# Mutations in an antibody Fv against RsfS

The target was ribosomal silencing factor RsfS from Coxiellaceae.

Target sequence: MKSAELANLVINTLDEHKALQITDLDVTTLTDLMDRMIVCSATSKRHASALADKVIRRAKENGIRPLGVEGEAEAEWILIDLYDVIVHIMLPEVRDFYSLEKLWSVTETARQQYEN

Starting Fv, with heavy (HC) and light (LC) chains each numbered sequentially: VH: DVQLQESGPSLVKPSQTLSLTCSVTGDSITSDHWSWIRKFPGNRLEYMGYVSYSGSTYYNPSLKSRISITRDTSKNQYYLDLNSVTTEDTATYYCANGGLDYWGQGTLVTVSA VL: DIVLTQSPATLSVTPGNSVSLSCRASQSIIVPLHWYQQKSHESPRLLIKYGFFPESGIPSRFRGRGRGTRFRLSINSVETEDFGMYFCQQARQLPLTFGGGTKLEIK

Computed backbone of the complex, before any changes:
């Protein structure tokens, strides 16, 4: 499965299960190790766990077993390593603290530099 | 552009409280989290804690309730109080935002009899 | 706490050559790792966040890579202004922790 197809699969799964503020960051200009970083907000720890479970199940149904899953027990920030796609499911206060929203502007600046 | 500046005494006696102020300009302290970090002799950095944009706090368990971080939104300042200091608290103290992308210049605090 | 082990402790390099600095985490953090530069008598400067996102104004010769437990900071064609201390920092869980640093020095 191509990384763009995997990213869309994840985004669709998150959207179907009411994830908030879903952001898809193309990082291919910054690293060879992965293609996409997908970030979303969950409304509660229970919601974060449910989102993670759905993403993991959908990936497995398409032949992709996660390389790693971290943070499920606390469910404040869950990371799912799907090789070319890294998924972040975060509670809003945790997302604000780590300032992940700033990654969007950095990615846009890097993309513009390479296109010019 | 966000700027942070530490202020406070450079010398504190053992058993006293170390009190520092961080003055923030270029942004409101209600728009971010605000942290304290210290650097010991020998280049070891320790994250001390934060006060959030809403006023809630986090403290590193290593400081065992000796630490208090507070803020004054009308002055756009936040504060560190570290109680019952020993010579092991000698370090350069930094204030920084939550993402640790803006740092103050640092202030050396020596704890000595 | 997540322990970060940086190696080597000191790295001597002639300007123009390239180097790679290592940071190893005691448990998987997947990608939330940051790199800082600190020159003498200055505060830390954030270079790379989340493994590979450069801060505004950071030269492209600085590249972060790795995931899981093993991370590297590459500096292609080292310039004289690059000498100083380099720290990794994990942003996976509280308390945030830092590596012990790598000193990059001339020769």
């Amino acid at each position: 499965m191509k990384s763009a197809e995997l990213a869309n699969l994840v985004i669709n799964t998150l959207d179907e299960h009411k994830a908030l503020q879903i952001t898809d960051l193309d990082v291919t200009t910054l690293t060879d190790l992965m293609d996409r970083m997908i970030v979303c907000s969950a409304t509660s720890k229970r919601h974060a766990s449910a989102l993670a479970d759905k993403v993991i199940r959908r990936a497995k149904e398409n032949g992709i077993r996660p390389l790693g899953v971290e943070g499920e027990a606390e469910a404040e920030w869950i990371l799912i390593d799907l090789y070319d796609v890294i998924v972040h499911i975060m509670l809003p206060e945790v997302r604000d603290f780590y300032s992940l929203e700033k990654l969007w502007s950095v990615t846009e600046t890097a993309r513009q530099q390479y296109e010019n | 552009d966000v700027q942070l500046q530490e202020s406070g005494p450079s010398l504190v006696k053992p058993s006293q409280t170390l009190s520092l102020t961080c003055s923030v300009t270029g942004d409101s302290i209600t728009s971010d989290h605000w942290s304290w970090i210290r650097k010991f002799p020998g280049n070891r950095l320790e994250y001390m804690g934060y006060v959030s944009y809403s006023g809630s706090t986090y403290y590193n368990p290593s400081l065992k309730s000796r630490i208090s971080i507070t803020r004054d939104t009308s002055k756009n300042q936040y504060y560190l109080d570290l109680n019952s200091v020993t010579t092991e608290d000698t370090a350069t103290y930094y204030c920084a935002n939550g993402g640790l992308d803006y740092w103050g210049q640092g202030t050396l605090v020596t704890v000595s009899a | 706490d997540i322990v970060l082990t940086q190696s080597p402790a000191t790295l001597s390099v002639t300007p123009g050559n390239s180097v790679s600095l290592s940071c190893r985490a005691s448990q998987s953090i997947i990608v939330p790792l940051h790199w800082y530069q600190q020159k003498s008598h200055e505060s830390p400067r954030l270079l790379i966040k989340y493994g590979f996102f450069p801060e505004s104004g950071i030269p492209s010769r600085f590249r972060g890579r790795g995931r899981g437990t093993r991370f590297r900071l590459s500096i292609n064609s080292v310039e004289t202004e690059d000498f100083g201390m380099y720290f990794c920092q994990q942003a996976r869980q509280l308390p945030l922790t830092f590596g012990g640093g790598t000193k990059l020095e001339i020769k």

All structures were computed, and every effect described rests on a prediction model's assessment of the interface, not on measurement.

## LC I30R + LC L96I

LC I30R + L96I was much less likely to bind, by the model, than the starting design, which remained the template. LC I30 (CDR-L1) had rested against target E70, L79, D81 and I86, and LC L96 (CDR-L3) against target F97 and Y98. The candidate could not be placed reliably, leaving the effects of the two mutations unresolved.

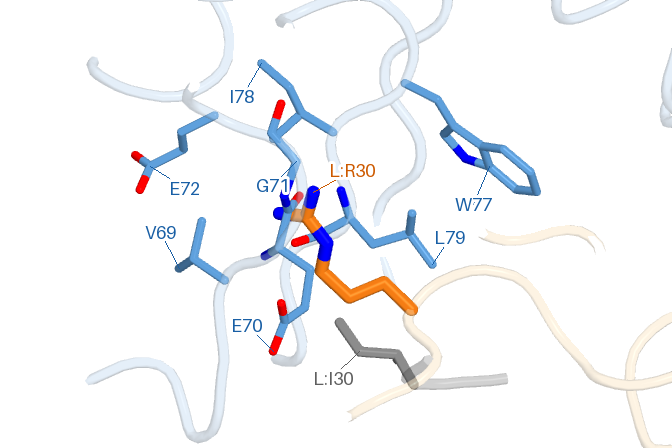
LC I30R near target E70, W77 and L79, overlaid on the earlier pose, with the old side chain gray, the new one orange and target residues blue. Dashes in these pictures mark polar contacts in a single prediction; only those that persist from model to model count as bonds in the text.

## HC H33Y + HC G99P

HC H33Y + G99P raised the predicted likelihood of binding and became the template. In CDR-H1, tyrosine kept the histidine's contact with target F97 and also reached D96. In CDR-H3, glycine had only grazed target F97, whereas proline lay against S99. Broader contact or a stiffer loop may have helped.

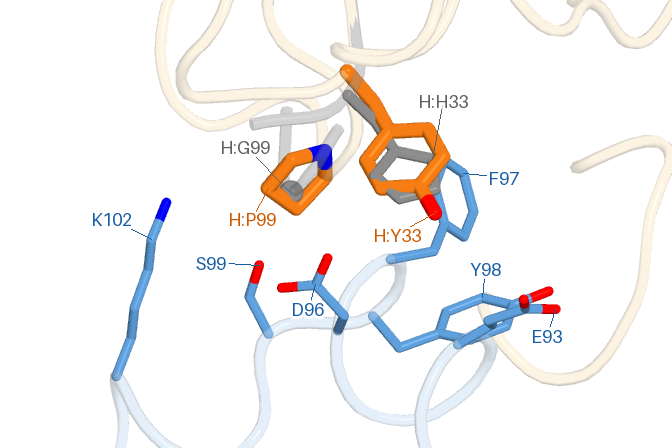
HC H33Y + G99P beside target D96, F97 and S99.

## LC V31R + LC P32D

With LC V31R + P32D, the modelled chance of binding fell sharply, and no dependable pose emerged. These CDR-L1 residues had covered nonpolar side chains: valine met target M34, and proline met W77 and L79. Aspartate may have been poorly suited to a patch flanked by acidic residues, although the arginine could also have been responsible.

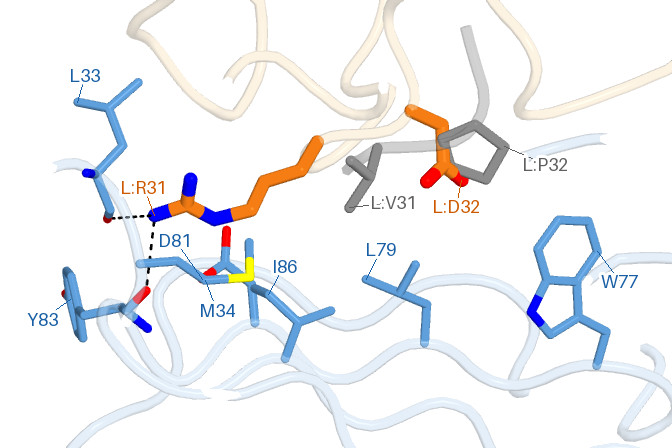
LC V31R + P32D near target M34, W77 and L79.

## HC G98N + LC P32L

The model rated HC G98N + LC P32L far less likely to bind. The CDR-H3 asparagine merely brushed target S99 and K102, as glycine had brushed F97. Leucine kept target W77 but exchanged L79 for Y98. Target K102 switched its salt bridge from HC D101 to HC D32, and LC I30 and LC F53 lost contact with target D81 and V106, respectively, suggesting a wider disturbance.

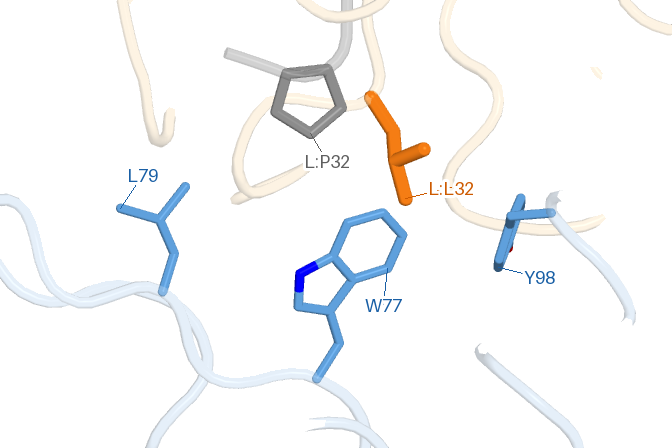
LC P32L beside target W77, L79 and Y98.

## HC P99G + LC A91S

Predicted binding became much less likely with HC P99G + LC A91S. Restoring glycine nearly removed the contact with target S99, while the CDR-L3 serine still met target Y98, as alanine had. A looser CDR-H3 or a poorly accommodated hydroxyl could have explained the loss.

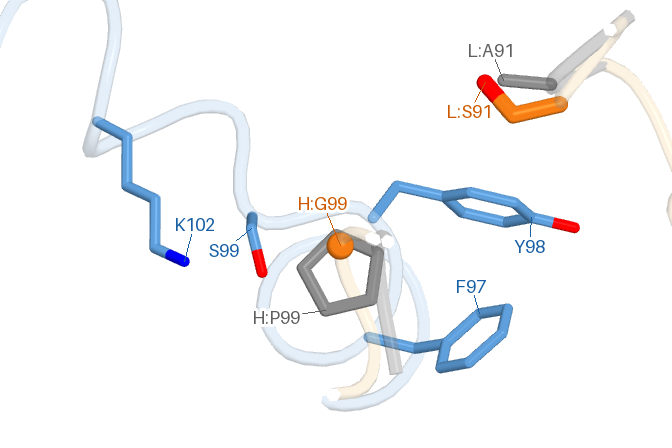
LC A91S + HC P99G near target F97, Y98 and S99.

## HC Y53N + LC R92I

HC Y53N + LC R92I was far less likely to bind in the model. The CDR-H2 asparagine preserved the hydrogen bond to target D96. The CDR-L3 isoleucine retained target L79 but could not reproduce the arginine's hydrogen bonds to the backbone of E70 and W77. New contacts with target Y98 apparently did not compensate, and HC Y33 and LC K49 lost target D96 and L103, respectively.

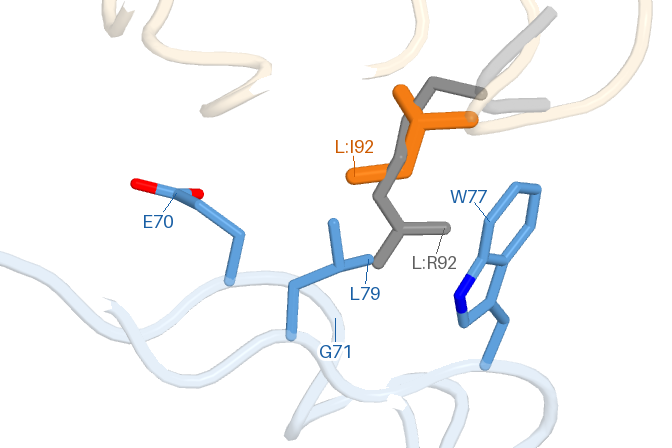
LC R92I beside target E70, W77 and L79.

## LC I29F + LC F53W

For LC I29F + F53W, the computed likelihood of binding dropped steeply. LC position 29 (CDR-L1) remained marginal, grazing target E70 instead of L79. LC F53 (CDR-L2) had nestled among target V27, L30, M37, L103, V106 and T107; tryptophan lost M37, V106 and T107. The larger ring may have fitted this hydrophobic site poorly, despite new salt bridges elsewhere.

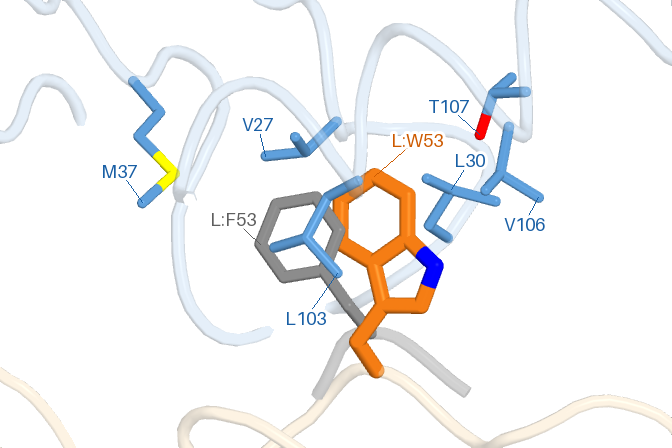
LC F53W among target V27, L30, M37, L103, V106 and T107.

## HC Y33F + LC V31I

HC Y33F + LC V31I was more likely to bind, by the model, and was carried forward. Phenylalanine kept target D96 and F97 and added E93, so the tyrosine hydroxyl appeared dispensable. Isoleucine, like valine, lay against target M34. LC L96 gained contact with target F97, while LC R67 no longer rested against Y83. Improved nonpolar packing was plausible at either mutated site.

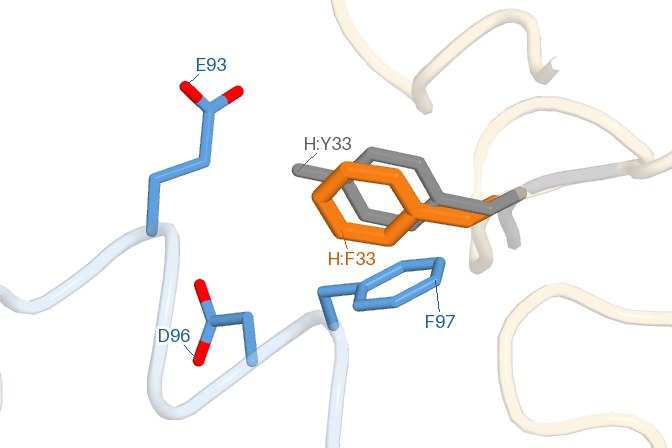
HC Y33F beside target E93, D96 and F97.

## HC S54Y + LC I30R

The model judged HC S54Y + LC I30R much less likely to bind. In CDR-H2, tyrosine turned a glancing contact with target E93 into packing and a hydrogen bond. Arginine formed a salt bridge with target E70 and kept L79, but lost D81. LC P32 and R92 both lost target L79, so disrupted packing may have outweighed the polar gains.

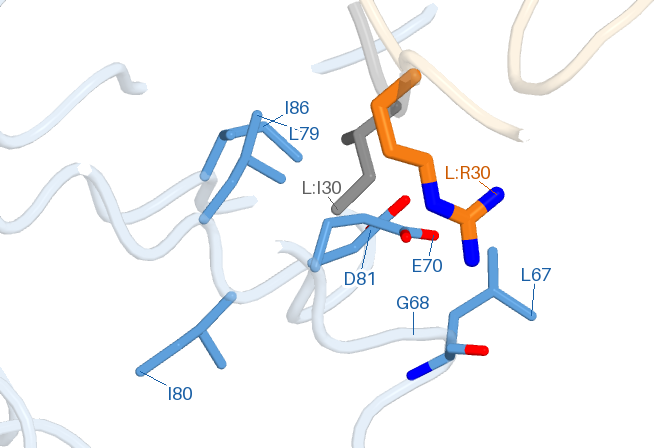
LC I30R near target E70, L79 and D81.

## LC F53M + LC R92Q

LC F53M + R92Q greatly lowered the predicted chance of binding, and the model found no convincing pose. The candidate lacked both the ring that had met target V27, L30, M37, L103 and V106 and the arginine that had hydrogen-bonded to the backbone of target E70 and W77. Either loss could have mattered.

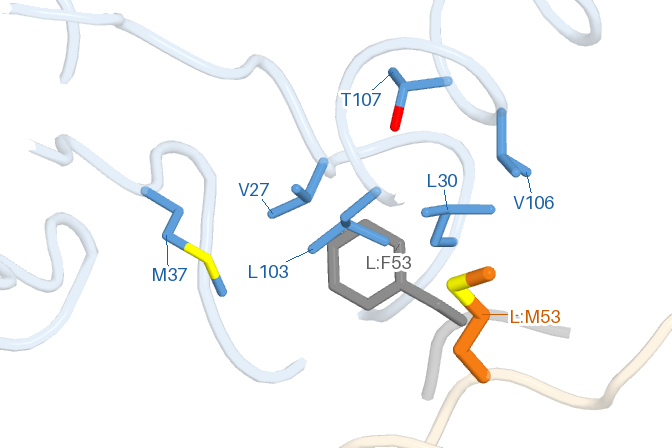
LC F53M near target V27, L30, M37 and L103.

## LC I30V + LC P32L

LC I30V + P32L was about as likely to bind as the template, by the model, and was not retained. Valine kept target L79, exchanging E70 and D81 for I86, while leucine preserved the proline's contacts with W77 and L79. A hydrogen bond to target E70 appeared at LC S28 as another disappeared at LC R92. Leucine was thus tolerated here, hinting that its earlier setback involved HC G98N or the pairing.

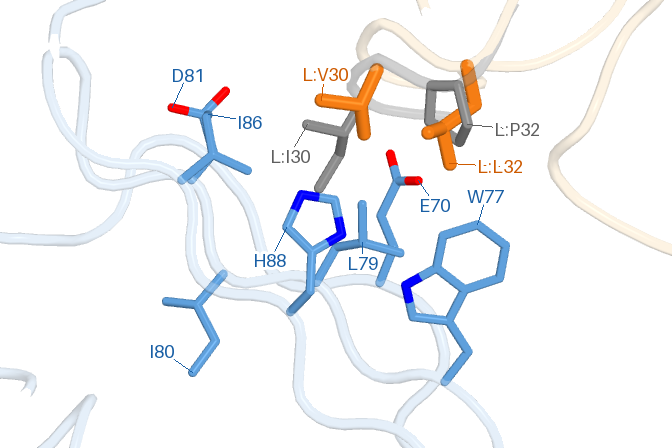
LC I30V + P32L beside target W77, L79 and I86.

## LC I30K + LC L96Y

Binding was predicted to be far less likely for LC I30K + L96Y, which yielded no trustworthy pose. Lysine replaced the branched side chain beside target E70, L79 and D81, and tyrosine added bulk where leucine had met F97. Every candidate with a basic residue at LC position 30 fared badly, though each carried another mutation.

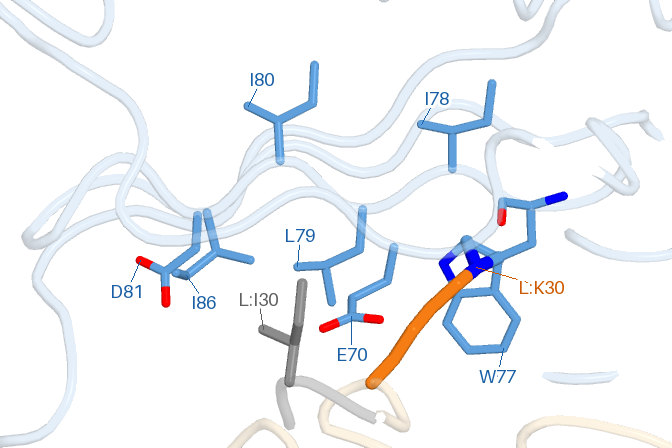
LC I30K near target E70, L79 and D81.

## LC P32R + LC K49M

LC P32R + K49M made binding more likely in the model and became the template. Arginine retained target W77 and L79 and added a salt bridge to E70, while LC R92 lost its backbone hydrogen bonds and its contact with L79. The framework methionine kept target L103 and also met K102, which gained a salt bridge with LC E55. Removing the lysine may have relieved repulsion from target K102, but neither mutation was tested alone.

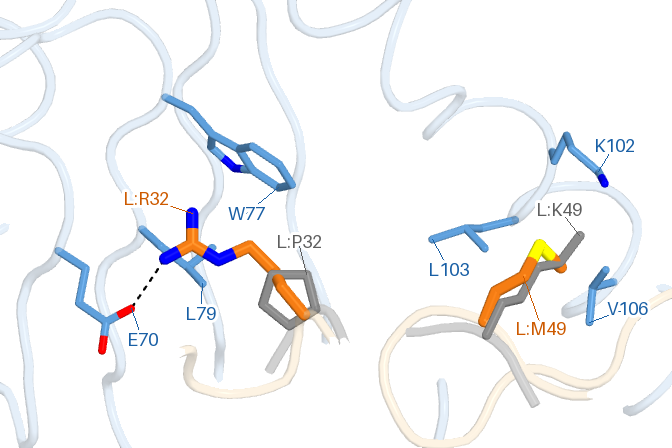
LC P32R + K49M near target E70, W77, L79, K102 and L103.

## LC R32N + LC L94F

By the model, LC R32N + L94F was less likely to bind. The shorter, neutral asparagine kept target W77 but lost L79 and the salt bridge to E70. LC R92 also lost its salt bridge to target E70, although it recovered contacts with W77 and L79. The CDR-L3 phenylalanine met target F97, as leucine had. Lost charge pairing was a plausible cause.

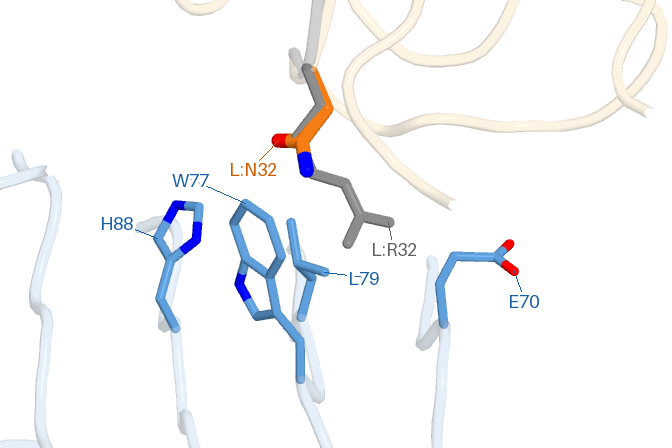
LC R32N beside target E70, W77 and L79.

## HC F33L + HC Y53F

HC F33L + Y53F left the candidate much less likely to bind, by the model, and without a reliable pose. It removed the ring that had covered target E93, D96 and F97, together with the hydroxyl that had hydrogen-bonded to D96. Their contributions could not be separated.

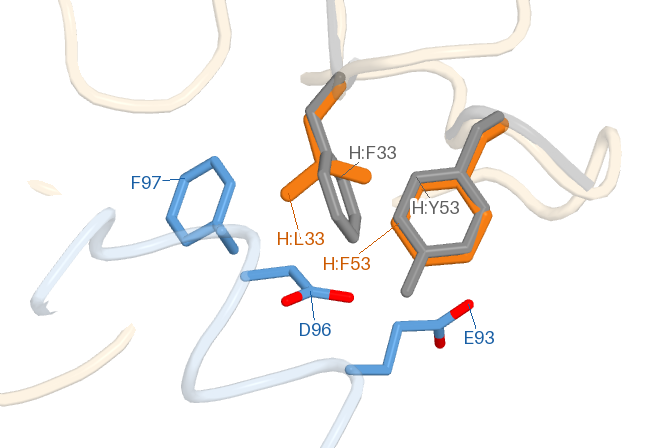
HC F33L + Y53F near target E93, D96 and F97, overlaid on the earlier pose.

## Final design

The best design carried HC H33F + G99P and LC V31I + P32R + K49M. It had a confidently modelled interface and was predicted to be far more likely to bind than the starting Fv.

Final sequence: VH: DVQLQESGPSLVKPSQTLSLTCSVTGDSITSDFWSWIRKFPGNRLEYMGYVSYSGSTYYNPSLKSRISITRDTSKNQYYLDLNSVTTEDTATYYCANGPLDYWGQGTLVTVSA VL: DIVLTQSPATLSVTPGNSVSLSCRASQSIIIRLHWYQQKSHESPRLLIMYGFFPESGIPSRFRGRGRGTRFRLSINSVETEDFGMYFCQQARQLPLTFGGGTKLEIK

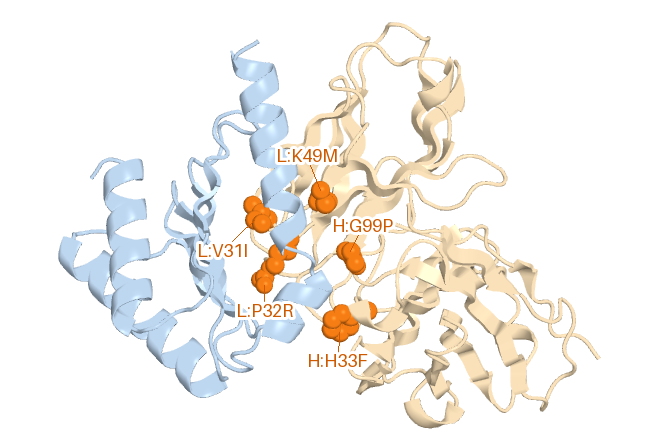
The final complex, with the target pale blue, the binder pale orange and side chains differing from the start as orange spheres.

## What the predictions favored

Because mutations came in pairs, preferences at individual positions remained inferences. The predictions favored nonpolar coverage of the target's hydrophobic patches: phenylalanine at LC 53 against target V27, L30, M37 and L103; isoleucine or valine at LC 30 against L79; and isoleucine at LC 31 against M34. Along the target's D96–S99 stretch, they favored an aromatic ring at HC 33, a hydrogen-bonding tyrosine at HC 53, proline at HC 99 and the original LC A91 and L96.

Charge appeared useful when it accompanied packing. Arginines at LC 32 and 92 paired with target E70, and the unmutated LC R65 and R67 paired with D32 and D81. Target K102 was met by acidic HC D101 and LC E55 and by neutral LC M49.

The predictions argued against candidates with a basic residue at LC 30, a short polar or acidic residue at LC 32, or a replacement for LC F53 or R92. An added salt bridge or hydrogen bond was not enough when the surrounding packing was lost.